Client: The target is a thioredoxin family protein from Saccharopolyspora sp. HNM0983: MSAGRGPRKGAPVARIPEQLAERLGAARPGELTLLQLSSTFCAPCRHARVLLDDLARRTTGLRHVDVDLTHHPEWADALQVHSTPTTLVLDPAGAELLRVAGVPKRAALAEALRPHLPGAAAER

The starting minibinder is: DPMMQRVLDKLKEAAAKKGISLGQFLRTNGAEAVKIFEDEGNPTNEDFFKYVRLVKEERRKEAQ

In silico complex, binder last:
């Protein structure tokens, strides 16, 4: 049931484990992060990685980080991720803006990102 | 789930061989723990998330 759940900016920042936050590194001012969560047990994760890498390359103010949960079950629990691939969209402060389970549909994801990107940013 | 019970039993055995609690084993020997899970048949993506829940529960017991 996905209905009835609204986005909440800023609330999940405290839930990113410190070790994972170190791996992400600081985002540039105004930069969004596509945090892809993957595992070795996840056949479609390669397709998600190719798609998200390409989208990030074509979009000013967007970066992609692919994180393997195989050796970090505690990160999966902390982020409340229950399947891979799952993509979290984080604002520059690391707050979750939205999440997509499964391989994202490129056009839908690009459209959902548009309101959060810097002024002149458009898919190239 | 019989697979997850076998994984749990093997994790307990590995912790006992090191002389530490299961919770401590899972915190300090994550690579060995994952390998025990990986070697238990042909685990699926769904099985991995069962393993995630198992690890959470066993570590939670140790947080007392």
């Amino acid at each position: 049931m996905s209905a009835g759940r609204g986005p909440r900016k800023g609330a999940p920042v405290a839930r990113i484990p410190e070790q994972l936050a170190e791996r992400l590194g600081a985002a540039r001012p105004g930069e969004l992060t596509l945090l892809q969560l993957s595992s070795t047990f996840c056949a479609p994760c390669r397709h998600a990685r190719v798609l998200l890498d390409d989208l990030a390359r074509r979009t000013t103010g967007l970066r992609h980080v692919d994180v393997d949960l195989t050796h970090h079950p505690e990160w999966a629990d902390a982020l409340q991720v229950h399947s891979t691939p799952t993509t979290l969209v984080l604002d520059p402060a690391g707050a979750e803006l939205l999440r997509v389970a499964g391989v994202p549909k490129r056009a839908a994801l690009a459209e959902a990102l548009r309101p959060h990107l810097p002024g002149a940013a458009a898919e190239r | 789930d019989p697979m997850m019970q076998r994984v749990l039993d093997k994790l307990k055995e590995a912790a006992a061989k090191k002389g530490i609690s299961l919770g401590q084993f899972l915190r300090t020997n994550g690579a060995e723990a994952v390998k025990i899970f990986e070697d238990e048949g042909n685990p699926t993506n769904e099985d991995f998330f069962k393993y995630v829940r198992l690890v959470k529960e066993e570590r939670r017991k140790e947080a007392q």

Consultant: Every structure and every effect on binding here is a computed prediction, not a measurement.

Client: Can p.Phe49Asn be regarded as beneficial for engaging the target?

Consultant: No, it is predicted to be highly detrimental. Phe49, in the binder's fourth helix, lies against the target's Val81, His82, Ser83 and Thr84. With asparagine, no reliable binding arrangement emerges, suggesting that a small polar amide cannot replace the ring's broad surface.

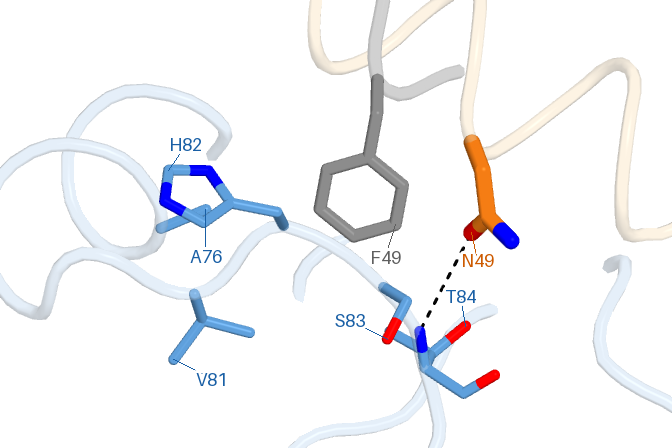
The p.Phe49Asn site, with the old side chain gray, the new one orange, and target residues including Val81, His82 and Thr84 blue. Each close-up shows one of several predicted models, with close polar atoms joined by dashes; only those that persist from model to model count as bonds in the text.

Client: If we make p.Phe48Asn, do we lose predicted affinity?

Consultant: Yes, predicted affinity falls sharply. This neighbouring binder ring nestles among the target's Ser39, Phe41, Leu69 and Thr70. Asparagine leaves the binder's placement uncertain, probably because this partly hydrophobic patch needs a nonpolar partner.

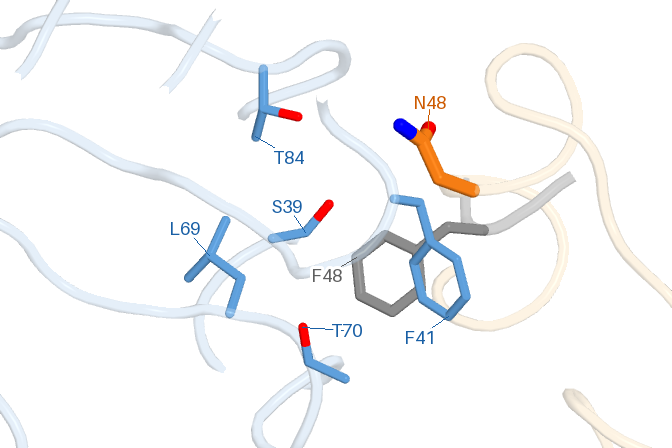
The p.Phe48Asn variant laid onto the earlier pose, beside target Ser39, Phe41, Leu69 and Thr70.

Client: Is the p.Thr44Asn variant expected to bind less well than the starting design?

Consultant: No, better binding is predicted, and this becomes the working design. The binder's loop residue 44 only grazes target Phe41 before and after, so contacts don't explain the gain. Asparagine may suit the turn into helix 4.

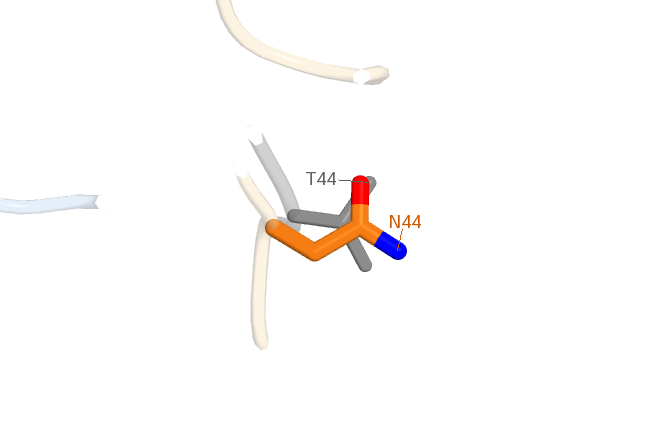
The p.Thr44Asn site, with no target residue close enough to be drawn.

Client: Is p.Val34Tyr + p.Phe48Met + p.Arg59Met an improvement or a regression over the working design?

Consultant: A large predicted regression. Beforehand, binder Val34 in helix 3 meets target Thr70 and His71, binder Phe48 fills its patch, and Arg59 in helix 4 brushes target Glu74. Afterwards there is no dependable complex. Losing the ring at 48 is plausibly costly, but the replacements aren't separated.

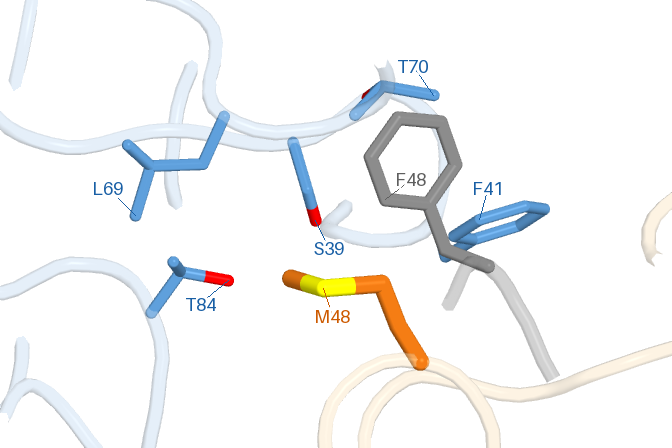
The p.Phe48Met site with target Ser39, Phe41, Leu69 and Thr70.

Client: Can p.Tyr51Phe be considered beneficial?

Consultant: No, it is computed to be strongly detrimental. Either ring at this helix 4 position rests on target Pro73, but binder Val55 loses its contact with that proline. Removing the hydroxyl may alter how the helix sits, though the contacts hardly explain so large a drop.

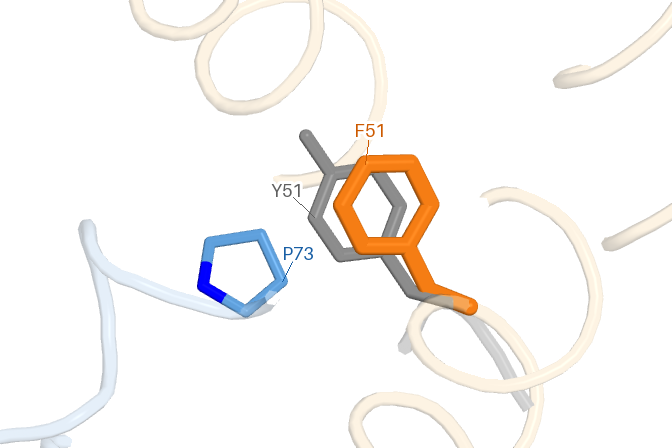
The p.Tyr51Phe site beside target Pro73.

Client: Does p.Glu38Ala + p.Asn45Val cost us predicted affinity?

Consultant: Yes, modelled affinity falls. Binder position 38, in helix 3, touches target Phe41 either way. Asn45, at the start of helix 4, hydrogen-bonds to target Thr84, including its backbone, whereas valine just leans on Phe41. Its side chain cannot form those bonds, which probably contributes.

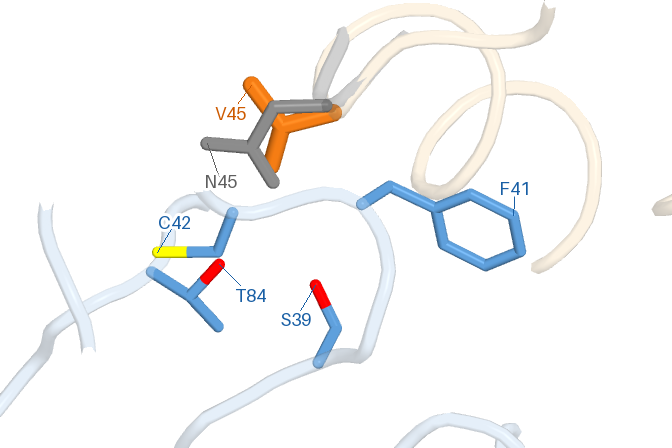
The p.Asn45Val site near target Phe41 and Thr84.

Client: Is weaker binding predicted for p.Pro43Trp + p.Asn45Tyr?

Consultant: Yes, much weaker binding is expected. The binder's loop residue Pro43 sits against target Phe41, and its Asn45 bonds to target Thr84. With bulky aromatics at both positions, it finds no convincing placement. Crowding or lost hydrogen bonds could be responsible.

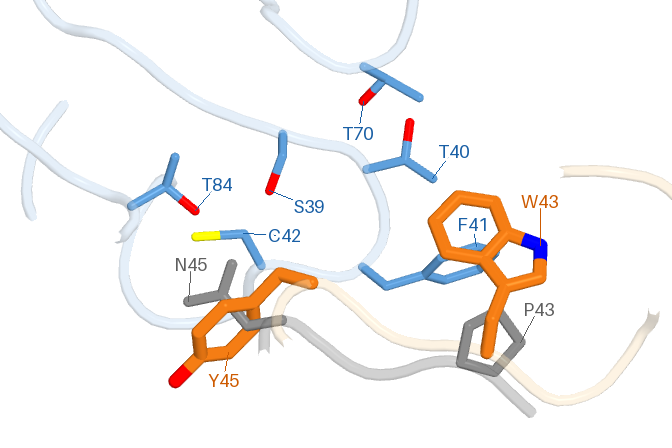
The p.Pro43Trp + p.Asn45Tyr sites with target Phe41, Cys42 and Thr84.

Client: For binding, is p.Arg27Lys + p.Asn45Glu a step forward or back?

Consultant: A predicted step forward, and both replacements join the working design. Position 27, in binder helix 2, has no lasting target contact either way. Binder Glu45 keeps the hydrogen bonds to target Thr84 while also pressing against it and Phe41. Its longer reach may help, although this round doesn't isolate it.

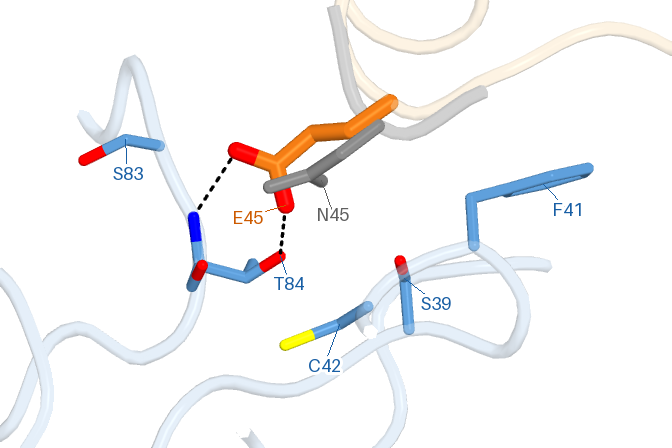
The p.Asn45Glu site with target Phe41, Ser83 and Thr84.

Client: Does p.Gly23Ser + p.Ala33Ile + p.Lys56Arg benefit target engagement?

Consultant: No, the prediction is strongly unfavorable. Binder positions 23 and 33, in helices 2 and 3, make no steady contact before or after. In helix 4, arginine preserves Lys56's salt bridge to target Asp77. The contacts leave the loss unexplained; the larger side chains might disturb the binder's own fold.

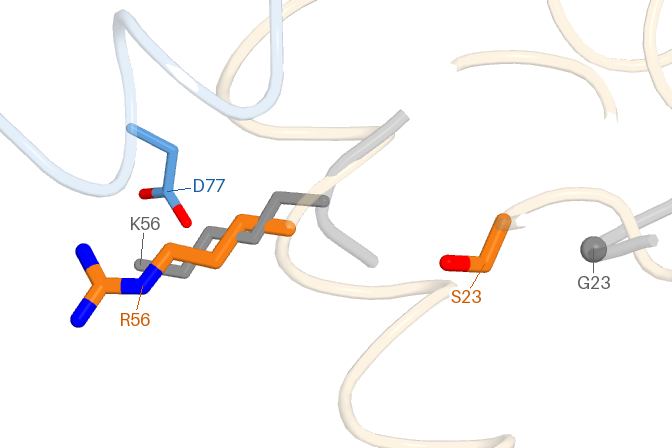
The p.Gly23Ser + p.Lys56Arg sites, with target Asp77.

Client: If we make p.Pro43Asn + p.Tyr51Phe + p.Val55Tyr, do we lose modelled affinity?

Consultant: No, we are predicted to gain it, and all three are carried forward. In helix 4, Val55 reaches only target Pro73, while tyrosine spreads across Pro73, Glu74 and Asp77. Binder residue 51 stays on Pro73, and residue 43 still skims target Phe41.

Elsewhere, binder Val34 and Phe48 pick up Pro73, and binder Glu38 gains a hydrogen bond to target His71. Packing is lost between binder Phe37 and target Phe41, binder Phe48 and target Ser39, and binder Lys56 and target Asp77. Broader coverage around the proline may outweigh that. Notice that p.Tyr51Phe, harmful alone, is accommodated in this company.

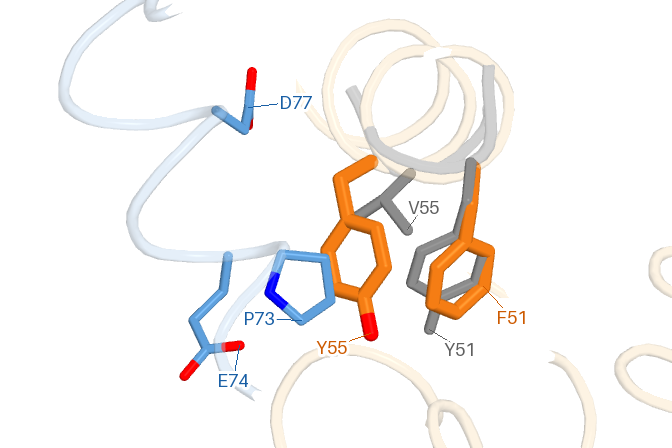
The p.Tyr51Phe + p.Val55Tyr sites, with the old binder laid onto the new pose, by target Pro73, Glu74 and Asp77.

Client: Would p.Asn44Gln + p.Glu45Gln + p.Tyr55Lys be expected to bind less well than this working design?

Consultant: Yes, far weaker binding is predicted. No trustworthy pose remains. The round alters the binder's loop beside target Phe41, its hydrogen-bonding partner for target Thr84, and its ring over target Pro73. Any could matter, even though glutamine can still form hydrogen bonds.

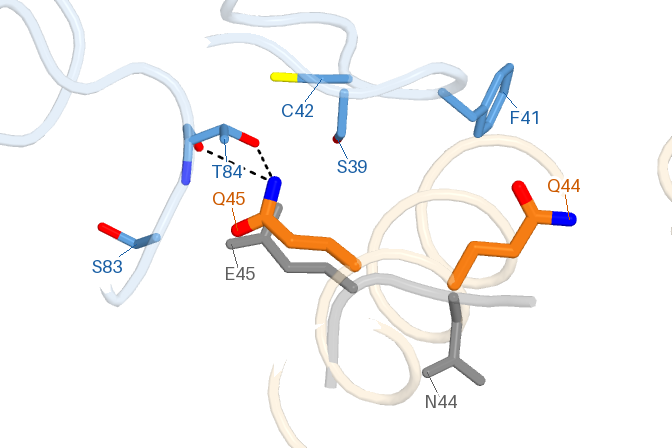
The p.Asn44Gln + p.Glu45Gln sites near target Phe41 and Thr84.

Client: Is p.Val34Thr + p.Phe48Val an improvement or a regression?

Consultant: A severe computed regression. Binder Val34 normally touches target His71 and Pro73, while binder Phe48 spans target Phe41, Leu69, Thr70 and Pro73. The variant cannot be placed with confidence. Threonine adds polarity, and valine, although hydrophobic, is probably too short to stand in for the ring.

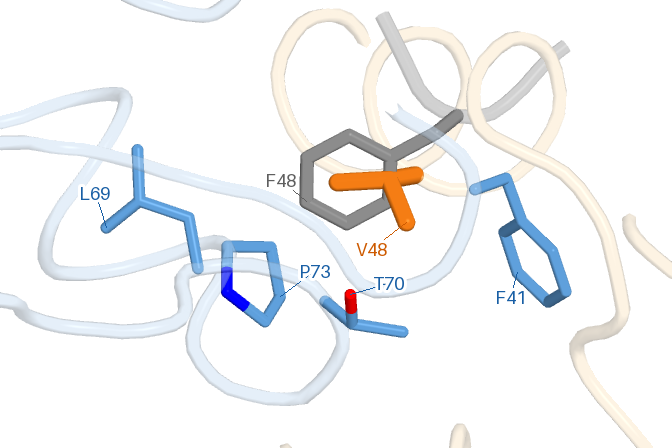
The p.Phe48Val site among target Phe41, Leu69, Thr70 and Pro73.

Client: Can p.Asp39Glu + p.Lys56Arg + p.Arg60Lys be regarded as beneficial?

Consultant: No, it is predicted to be inconsequential, so the working design stands. Binder positions 39 and 60, in helices 3 and 4, remain without stable target contacts. Binder Lys56 only brushes target Asp77, and arginine adds just a light touch on His82. These charge-preserving swaps seem too peripheral to matter.

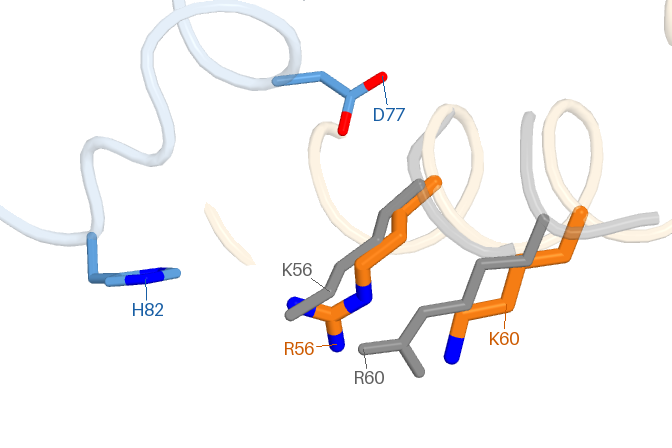
The p.Lys56Arg + p.Arg60Lys sites with target Asp77 and His82.

Client: Do we give up predicted affinity with p.Glu45Leu?

Consultant: Yes, computed affinity falls steeply. Leucine lies against target Phe41 but forfeits glutamate's hydrogen bonds to target Thr84. As a lone replacement, it is good evidence that hydrophobic contact doesn't compensate for polar bonding at binder position 45.

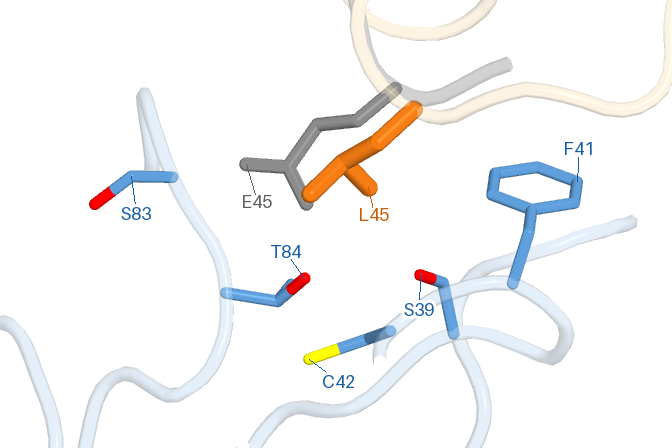
The p.Glu45Leu site with target Phe41, Cys42 and Thr84.

Client: Is p.Glu38Tyr + p.Glu45Tyr + p.Phe49Tyr predicted to bind less well?

Consultant: Yes, much poorer binding is expected. The binder shifts on the target. Its residue 38 trades a hydrogen bond to target His71 for bonds to Ser39 and Thr84 and contact with Phe41. Its Tyr45 meets target Cys42 and Pro44, holding Thr84 only backbone to backbone. Its Tyr49 keeps just His82 from the target's Val81 to Thr84 stretch, adding a backbone bond there.

Binder Val34 also moves from target His71 and Pro73 to Thr40 and Thr70, and target Phe41 loses binder Phe48 while gaining binder Lys35. The new contacts apparently don't repay those surrendered.

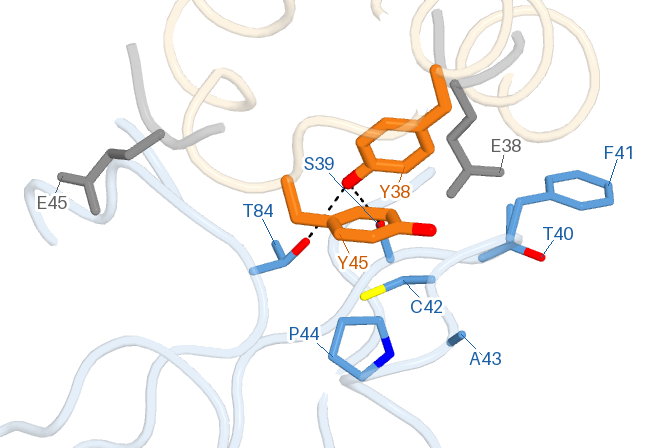
The p.Glu38Tyr + p.Glu45Tyr sites, with the old binder laid onto the new pose, near target Ser39, Phe41, Cys42, Pro44 and Thr84.

Client: Is p.Asn43Leu + p.Asn44Thr + p.Lys56Arg an advance or a setback?

Consultant: A large predicted setback. Binder Leu43 makes firmer contact with target Phe41, and binder Arg56 forms a salt bridge with target Asp77, so the contacts don't account for it. Loop position 44 still only grazes Phe41, but restoring threonine undoes an earlier gain, which may contribute.

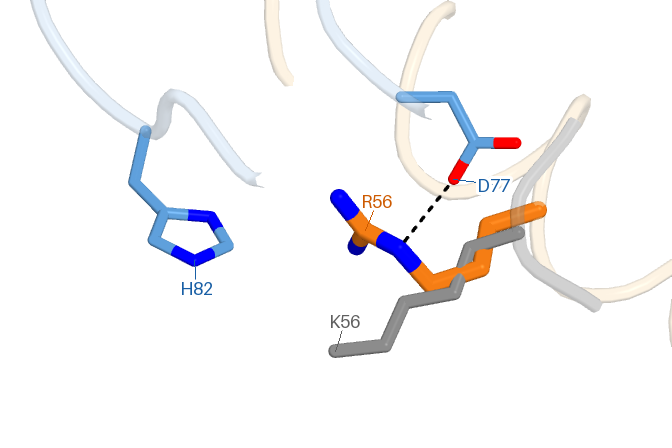
The p.Lys56Arg site beside target Asp77 and His82.

Client: Is p.Glu38His beneficial for engaging the target?

Consultant: No, it is modelled as detrimental. Glutamate in binder helix 3 hydrogen-bonds to target His71; histidine instead contacts the target's Phe41 and bonds to its Thr70 backbone. The carboxylate's pairing with His71 appears to be the better match.

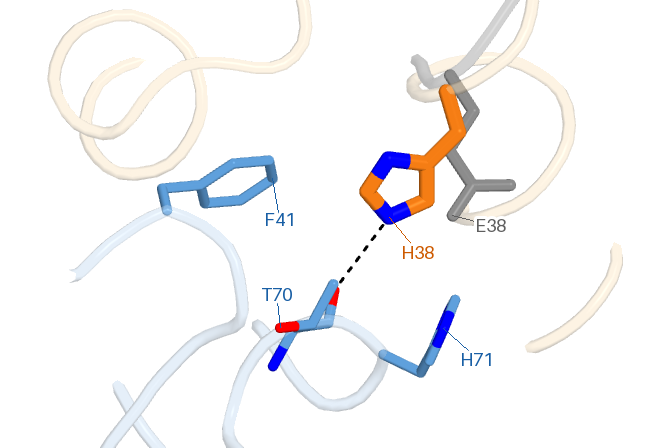
The p.Glu38His site with target Phe41, Thr70 and His71.

Client: If we make p.Met3Lys + p.Glu45Pro + p.Phe48Trp, do we lose computed affinity?

Consultant: Yes, predicted affinity drops greatly, and no credible complex forms. Met3, in binder helix 1, has no regular target contact to lose. Proline cannot reproduce glutamate's bonds to target Thr84, and tryptophan may overfill the space by target Phe41 and Leu69, but their individual effects are unknown.

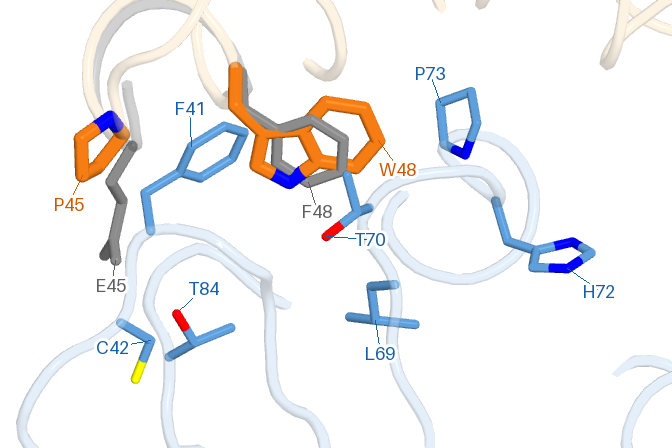
The p.Glu45Pro + p.Phe48Trp sites with target Phe41, Leu69, Thr70, Pro73 and Thr84.

Client: Would weaker binding be expected from p.Tyr55His?

Consultant: Yes, far weaker binding is predicted. Histidine retains target Pro73 but loses Glu74 and Asp77. Binder Phe48 also slips off Pro73, although binder Lys56 regains Asp77. The smaller ring seems unable to cover this target helix as tyrosine does.

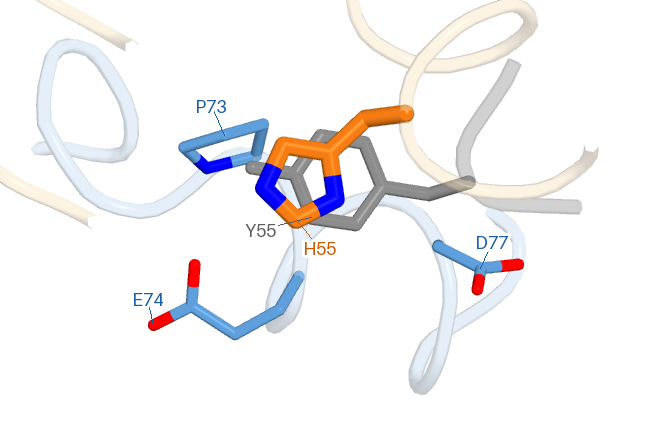
The p.Tyr55His site beside target Pro73, Glu74 and Asp77.

Client: Which design comes out best overall?

Consultant: The one carrying p.Arg27Lys + p.Pro43Asn + p.Thr44Asn + p.Asn45Glu + p.Tyr51Phe + p.Val55Tyr. It is predicted to bind far better than the start, with a confidently modelled interface. Its sequence is: DPMMQRVLDKLKEAAAKKGISLGQFLKTNGAEAVKIFEDEGNNNEEDFFKFVRLYKEERRKEAQ

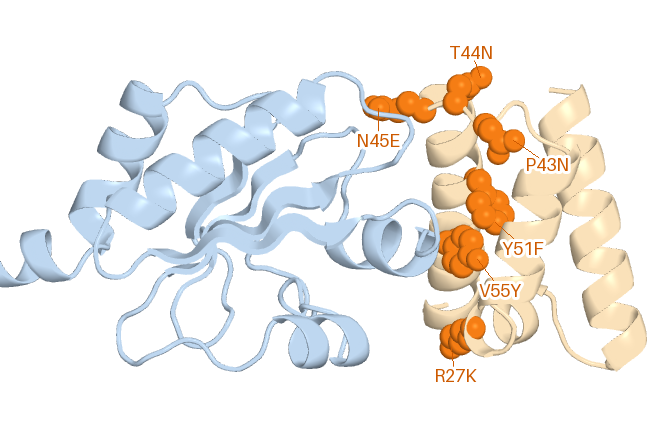
The whole final complex, with the target pale blue, the binder pale orange, and side chains that differ from the start as orange spheres.

Client: What does this target want from a binder?

Consultant: The predictions favor an aromatic-rich face on binder helix 4. Its Phe48 covers the target's Phe41 and Leu69 patch, and its Phe49 lies along target Val81 to Thr84. Binder Phe51, Val52 and Tyr55 gather around target Pro73, with the tyrosine extending to Glu74 and Asp77, although Phe51 is supported only in combination. Val34 adds a compact nonpolar contact from helix 3.

Around that core, they favor specific polar partners: binder Glu45 for target Thr84, and binder Glu38 for target His71. Binder Arg59 also forms a salt bridge with target Asp77, and asparagine is preferred to threonine at loop position 44.

They argue against small polar residues at binder positions 48 and 49, a smaller ring at 55, and a hydrophobic side chain at 45. Every variant that replaces Phe48 fares much worse, and extra contacts alone are no guarantee of better predicted binding.